The target is an anti-sigma factor antagonist from Nocardioides. The site is a largely hydrophobic surface formed by two helices and their neighbouring loops, with charged residues around its rim.

Target sequence: MYAENDLLDIAVTDHGDQTLVTLRGELDLATQGTFRTQVIDLLVSGSNRLVIDLSELDFLDSTGLGALIGIRRRAHALQGSMTLVCPTHAVMELFSIAGLEKVFDIRPSLDVALDSGVPQA

Starting binder, a 71-residue helical miniprotein: MSEFEEFLEYVKSQGLRSAKRYLRNLVGMIEFIKRYKGEDPEEAERRIEKVRRIIEELREYIREKEEEEEQ

Predicted structure:
Amino acid sequence: MYAENDLLDIAVTDHGDQTLVTLRGELDLATQGTFRTQVIDLLVSGSNRLVIDLSELDFLDSTGLGALIGIRRRAHALQGSMTLVCPTHAVMELFSIAGLEKVFDIRPSLDVALDSGVPQA
Amino acid sequence: MSEFEEFLEYVKSQGLRSAKRYLRNLVGMIEFIKRYKGEDPEEAERRIEKVRRIIEELREYIREKEEEEEQ
């Protein structure tokens, strides 16, 4: 069975009521479908507070940006959230070029993102 | 350095294949910005102009490097 996606590795870890999704490699036309499917499955199963670690993401294109926007909209529709963590300099520049710095909730470290995800009710 | 100058330096440092890959990405980015311009069309237009300048710089770099390889 040939099921590997050599360009993107996706690791999912539970962290209390947040779900950590760690990306390694490239999020583009070839890989965005796998990414969407896995994260939508998390959202459908009730994991709607997402923290996506971008620290090892080497490449991001416009289709990958579209995937991130779509997942954000879905998480918000489920009364959840999507926090992005540690984009590389190159990825951050692409966010800036696209005008998405203020659209996404972007944090410089996991410590900050995981702490901010525990609201006081 | 301006934000796009640092990006251009990074892209150039990754070699010619990478530069061509980023060029296609930036062309796609213009269409992305046009699609998601909703809140502030003047800001979206300013971003598109920035991206066009980056594209022009990358095209020139690629042309120059391809000419060097043909010698």
């Amino acid at each position: 069975m040939y099921a590997e996606n050599d360009l993107l590795d996706i690791a999912v870890t539970d962290h209390g009521d947040q779900t950590l999704v760690t990306l390694r490699g490239e999020l583009d036309l070839a890989t965005q479908g796998t990414f969407r499917t896995q994260v939508i499955d998390l959202l459908v199963s009730g994991s709607n507070r997402l923290v996506i670690d971008l620290s090892e993401l080497d490449f991001l294109d416009s289709t990958g940006l579209g995937a991130l926007i779509g997942i954000r909209r879905r998480a918000h529709a489920l009364q959840g959230s999507m926090t992005l963590v540690c984009p590389t300099h190159a990825v951050m520049e692409l966010f800036s070029i696209a005008g998405l710095e203020k659209v996404f909730d972007i944090r410089p470290s996991l410590d900050v993102a995981l702490d901010s995800g525990v609201p006081q009710a | 350095m301006s934000e796009f100058e640092e990006f251009l330096e990074y892209v150039k440092s990754q070699g010619l294949r990478s530069a061509k890959r980023y060029l296609r990405n930036l062309v796609g980015m213009i269409e992305f910005i046009k699609r998601y311009k909703g809140e502030d069309p003047e800001e979206a237009e300013r971003r598109i102009e920035k991206v066009r300048r980056i594209i022009e710089e990358l095209r020139e770099y690629i042309r120059e490097k391809e000419e060097e390889e043909e010698q």

At the outset, the binder's second helix lies across the site, with R21 forming salt bridges to target E26 and D28, and M29 and F32 against target L65 and A98. The first helix meets target A90, E93 and L94, and the third reaches target S96 to G99.

All structures here are computed, and every verdict on binding is a prediction drawn from a modelled interface, not a measurement. Each design is made from, and compared with, the best so far, which I call the template.

## Design 1: F4L

F4L appears inconsequential for predicted binding. F4, in the binder's N-terminal loop, makes no consistent contact, and leucine only grazes target E93. Neither side chain seems to contribute much, and the template stays.

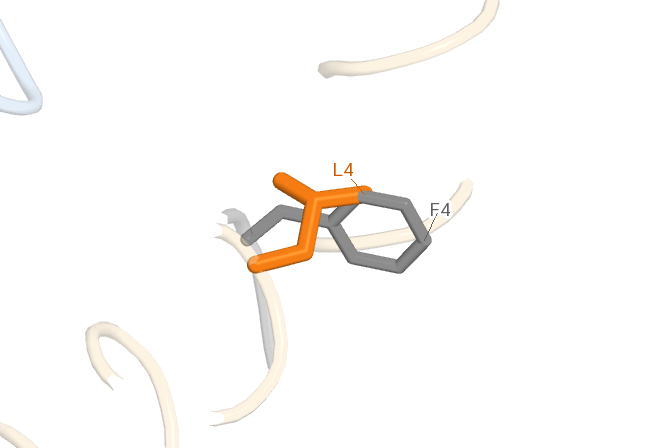
F4L, with the old side chain in gray and the new in orange; target residues, blue in these close-ups, are too distant to be drawn here. Each close-up shows one of several predicted models, with close polar atoms joined by dashes; the text counts only contacts that most of the models share.

## Design 2: Y22F

With Y22F, the binder is predicted to grip the target worse. Either ring on helix 2 rests against target F59, though binder F7 now loses target L94. The missing hydroxyl has no evident partner on the target, so the contacts do not fully explain the drop. Tyrosine stays.

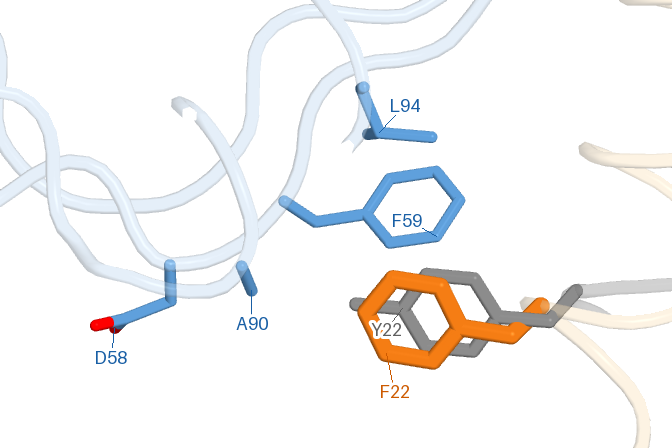
Y22F, with target D58, F59, A90 and L94.

## Design 3: E3L/I33L

There is reason to expect that E3L/I33L weakens binding. In the N-terminal loop, leucine lies against target E93 and S96, where glutamate only brushed E93. On helix 2, L33 keeps the isoleucine's contact with target A98, but neighbouring F32 loses its own. Polar partners may offer L3 little reward, though neither substitution can be blamed alone. Both are dropped.

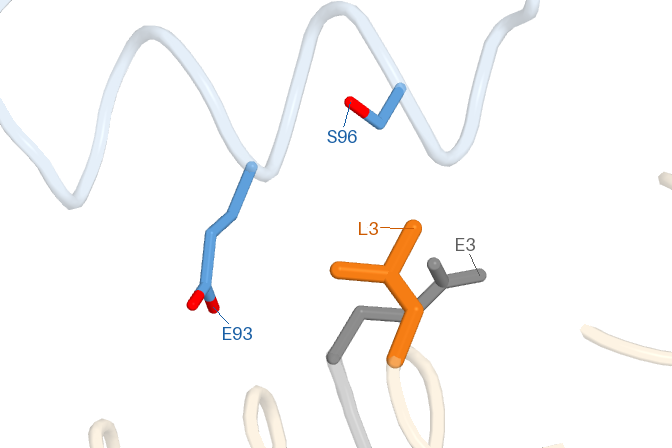
E3L, with target E93 and S96.

## Design 4: R47H

Should R47H be made, recognition of the target is expected to continue about unaltered. On helix 3, arginine hydrogen-bonds to the backbone of target S96 and leans on I97 and G99; the shorter histidine meets only A98 and G99. Binder F32 loses target A98, but binder K37 gains a hydrogen bond to the target's G99 backbone, which may compensate. The template keeps arginine.

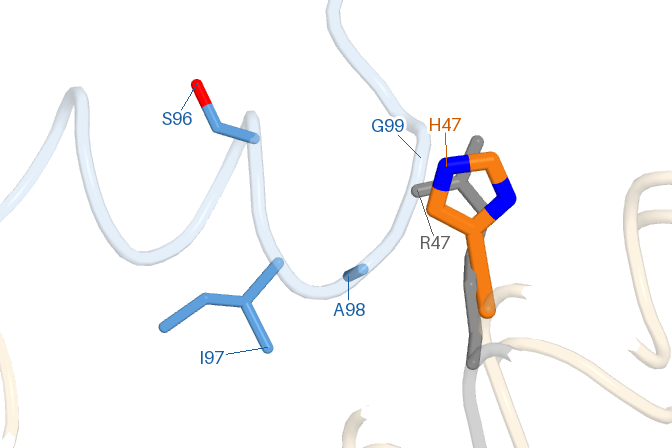
R47H, with target S96, I97, A98 and G99.

## Design 5: G38F/E43A

Under G38F/E43A, predicted binding is better. Glycine, in the loop after helix 2, offered the target nothing, whereas phenylalanine settles against target I69, L100 and V103. Position 43, on helix 3, makes no lasting contact as either residue. Covering that hydrophobic patch is the likelier explanation, but the substitutions are not separated here. The pair enters the template.

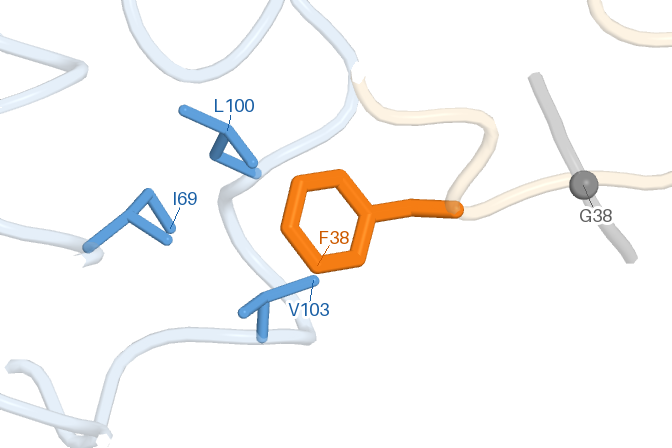
G38F, with the old binder laid onto the new pose, beside target I69, L100 and V103.

## Design 6: F7L

Set against the new template, F7L is predicted to bind worse. The ring on helix 1 spans target E93, L94 and I97, while leucine reaches only E93 and I97. Binder Y22 also loses target F59. The smaller side chain probably fills this space less well, and F7 is retained.

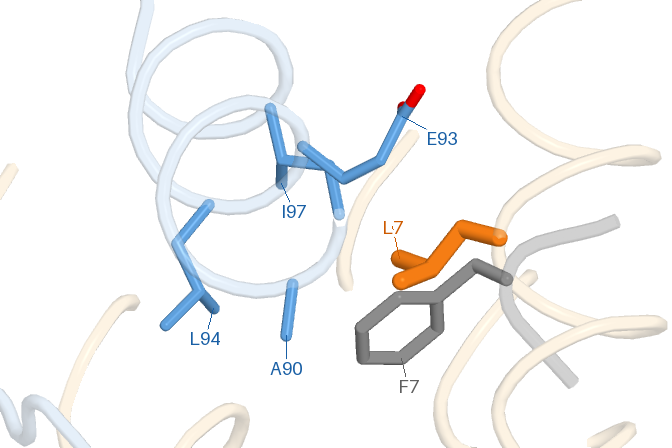
F7L, with target A90, E93, L94 and I97.

## Design 7: F38P

F38P appears detrimental to binding in the model. Proline gives up the loop's contacts with target I69, L100 and V103. Binder Y36 also loses target I69, and binder R47 loses target A98 and its hydrogen bond to S96. This supports a role for the side chain at 38, although proline may also distort the loop. F38 stays.

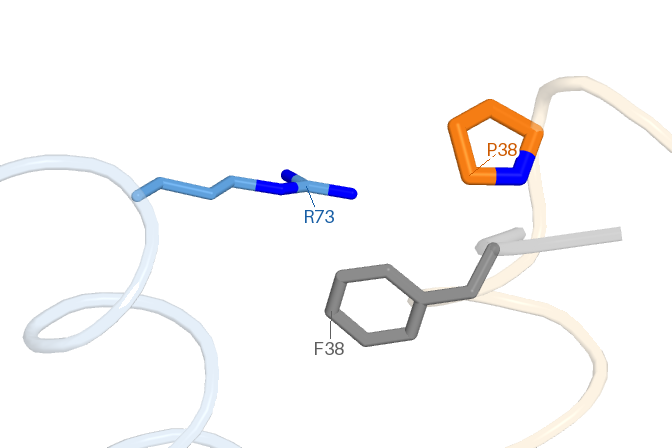
F38P, with the old binder laid onto the new pose, near target R73.

## Design 8: F32L

With F32L, the binder is predicted to grip the target better. This helix 2 residue faces the middle of the site, where phenylalanine touches target L65, A98 and L100. Leucine keeps L65 and trades the others for S62 and I69, while binder M29 gains target L94. A smaller hydrophobic side chain plausibly lets the helix seat more comfortably. L32 joins the template.

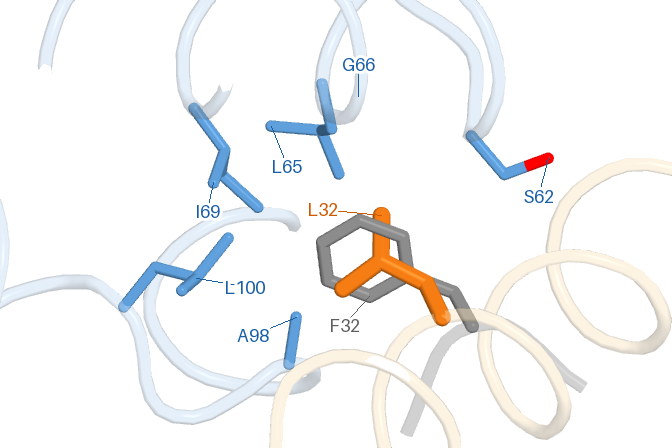
F32L, with target S62, L65, G66, I69, A98 and L100.

## Design 9: Y22E/V51L

We can expect Y22E/V51L to make binding much weaker. Tyrosine covered target F59 and L94, which glutamate hardly reaches. On helix 3, leucine meets target I97 more fully than valine did. Binder M29 gains target S62, but binder R21 loses its salt bridge to target D28. I suspect the carboxylate, placed by a hydrophobic surface and an acidic rim, though the pairing prevents proof. Neither is kept.

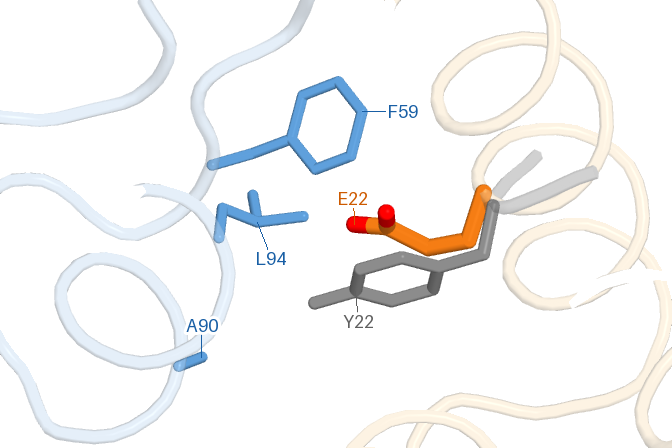
Y22E, with target F59, A90 and L94.

## Design 10: R21W

Should R21W be made, predicted recognition deteriorates sharply. Arginine on helix 2 bridges to target E26 and D28 while lying against F59. Tryptophan keeps F59 and adds L94, but cannot pair with the acids. Nearby, binder Y10 gains target H89 and binder N25 gains L94, while binder F7 loses L94 and binder Y22 loses F59. The new packing apparently cannot replace the charge pairing, so R21 stays.

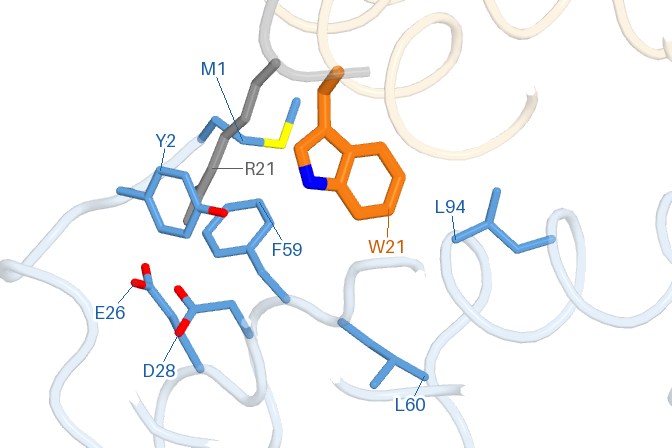
R21W, with target residues including E26, D28, F59, L60 and L94.

## Design 11: V51I

Under V51I, modelled binding is essentially unaffected. Isoleucine turns the valine's glancing contact with target I97 into a fuller one, and nothing else shifts. Extra bulk at this point on helix 3 seems to buy little, and the template is unchanged.

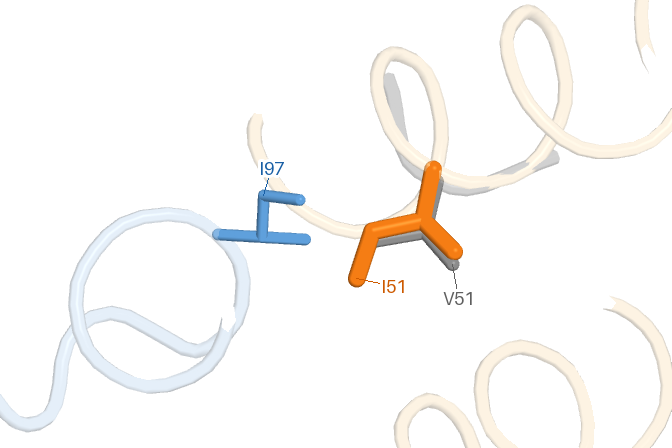
V51I, with target I97.

## Design 12: E6S

Compared with the template, E6S is predicted to bind about equally well. Glutamate on helix 1 only skims target H89, serine only skims target E93, and binder M29 picks up target I97. The position looks peripheral, and E6 remains.

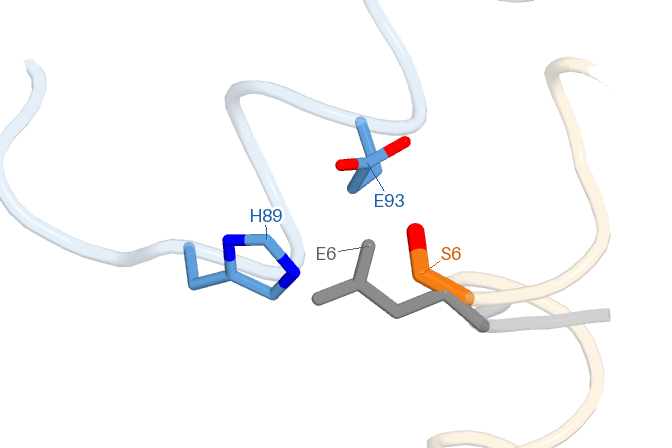
E6S, with target H89 and E93.

## Design 13: F7I/R21V

F7I/R21V appears strongly detrimental to predicted binding. Isoleucine keeps target E93 and I97 but loses L94, and valine keeps target F59 but forfeits both salt bridges. Binder Y22 loses F59, and binder E3 comes near the like-charged target E101. Both positions have already suffered when changed singly, so each may contribute. The pair is discarded.

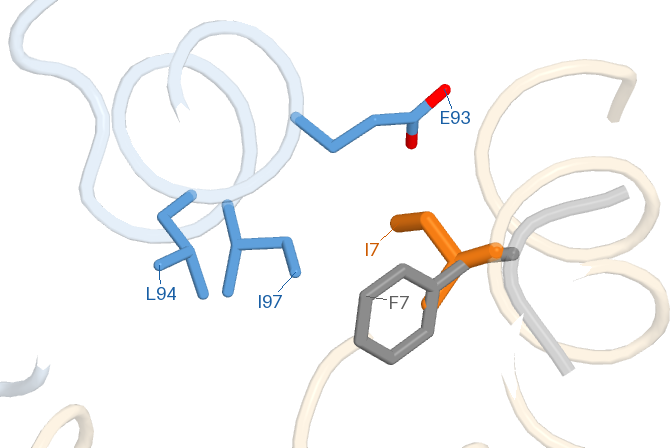
F7I, with target E93, L94 and I97.

## Design 14: E6K/F38M

With E6K/F38M, the binder is expected to grip the target worse. Lysine loses the glutamate's faint contact with target H89, while methionine reaches the same target I69, L100 and V103 as phenylalanine. The contacts offer no clear explanation, and the cost could belong to either substitution. Neither is carried forward.

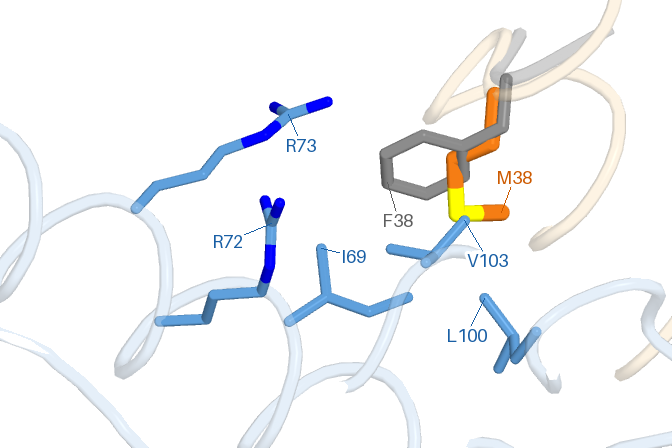
F38M, with target I69, R72, R73, L100 and V103.

## Design 15: F38L

There is reason to expect that F38L leaves binding neither stronger nor weaker. Leucine retains target V103 but not I69 or L100, and binder Y36 gains target G66. An aromatic ring thus seems dispensable in this loop, provided a hydrophobic side chain still reaches the patch. With no gain, F38 stays.

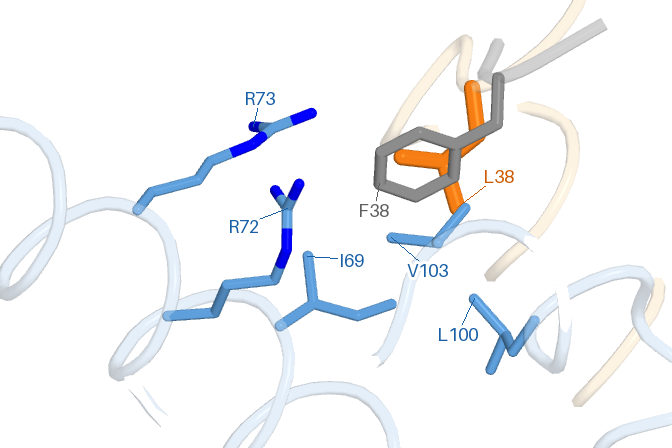
F38L, with target I69, R72, R73, L100 and V103.

## Design 16: N25S

Should N25S be made, recognition is predicted to improve. Asparagine on helix 2 touches target D61 and hydrogen-bonds to the backbone of L60 and S62. Serine gives up L60 but keeps D61 and the bond to the S62 backbone, and its own backbone now also bonds to S62. Binder M29 gains target I97, while binder L32 and I33 lose target S62 and A98, respectively. The shorter side chain may let the helix sit closer to this target loop. S25 enters the template.

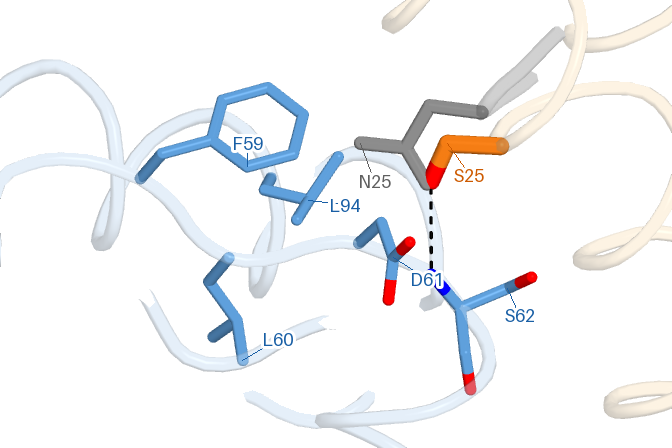
N25S, with target F59, L60, D61, S62 and L94.

## Design 17: F7L

Under F7L, now on the serine-bearing template, predicted binding is worse. Phenylalanine here contacts target E93 and I97, whereas leucine shifts to A90 and E93. The contact lost differs from that in design 6, but both times the leucine misses a hydrophobic residue that the ring reaches. F7 stays.

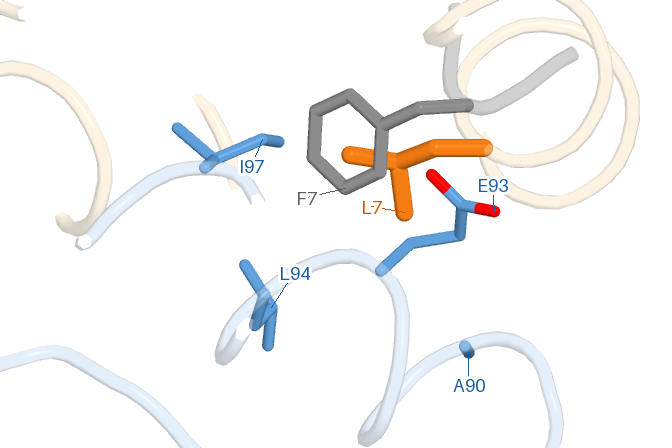
F7L, with target A90, E93, L94 and I97.

## The overall best

The best is design 16, carrying N25S/F32L/G38F/E43A. It is predicted to bind far better than the starting binder, and its interface is modelled with confidence.

Final sequence: MSEFEEFLEYVKSQGLRSAKRYLRSLVGMIELIKRYKFEDPEAAERRIEKVRRIIEELREYIREKEEEEEQ

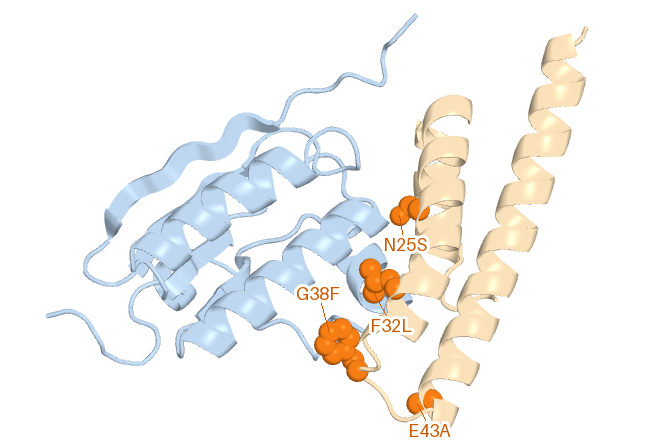
The final complex, with the target in pale blue, the binder in pale orange and side chains that differ from the start as orange spheres.

## What this target wants

The predictions favor a hydrophobic binding face with precise polar contacts along one edge, carried mostly by the binder's helix 2. There they favor arginine at 21 against target E26 and D28, tyrosine at 22 against target F59, and a small serine at 25 bonding to target S62. In the centre, leucine at 32 is preferred to phenylalanine against target L65 and I69. Binder M29 and Y36 also make contact, but are never varied.

On the flanks, the models favor phenylalanine at binder position 7, by target E93 and I97, and phenylalanine or leucine at 38, by the target's I69, L100 and V103 patch. Binder positions 4, 6, 47 and 51 each tolerate the single substitution tried there, without benefit.

The predictions argue against replacing the charge at 21 with a hydrophobic residue, an aliphatic side chain at 7, phenylalanine at 22 and proline at 38. Glutamate at 22 is also suspect, although it is seen only alongside another substitution.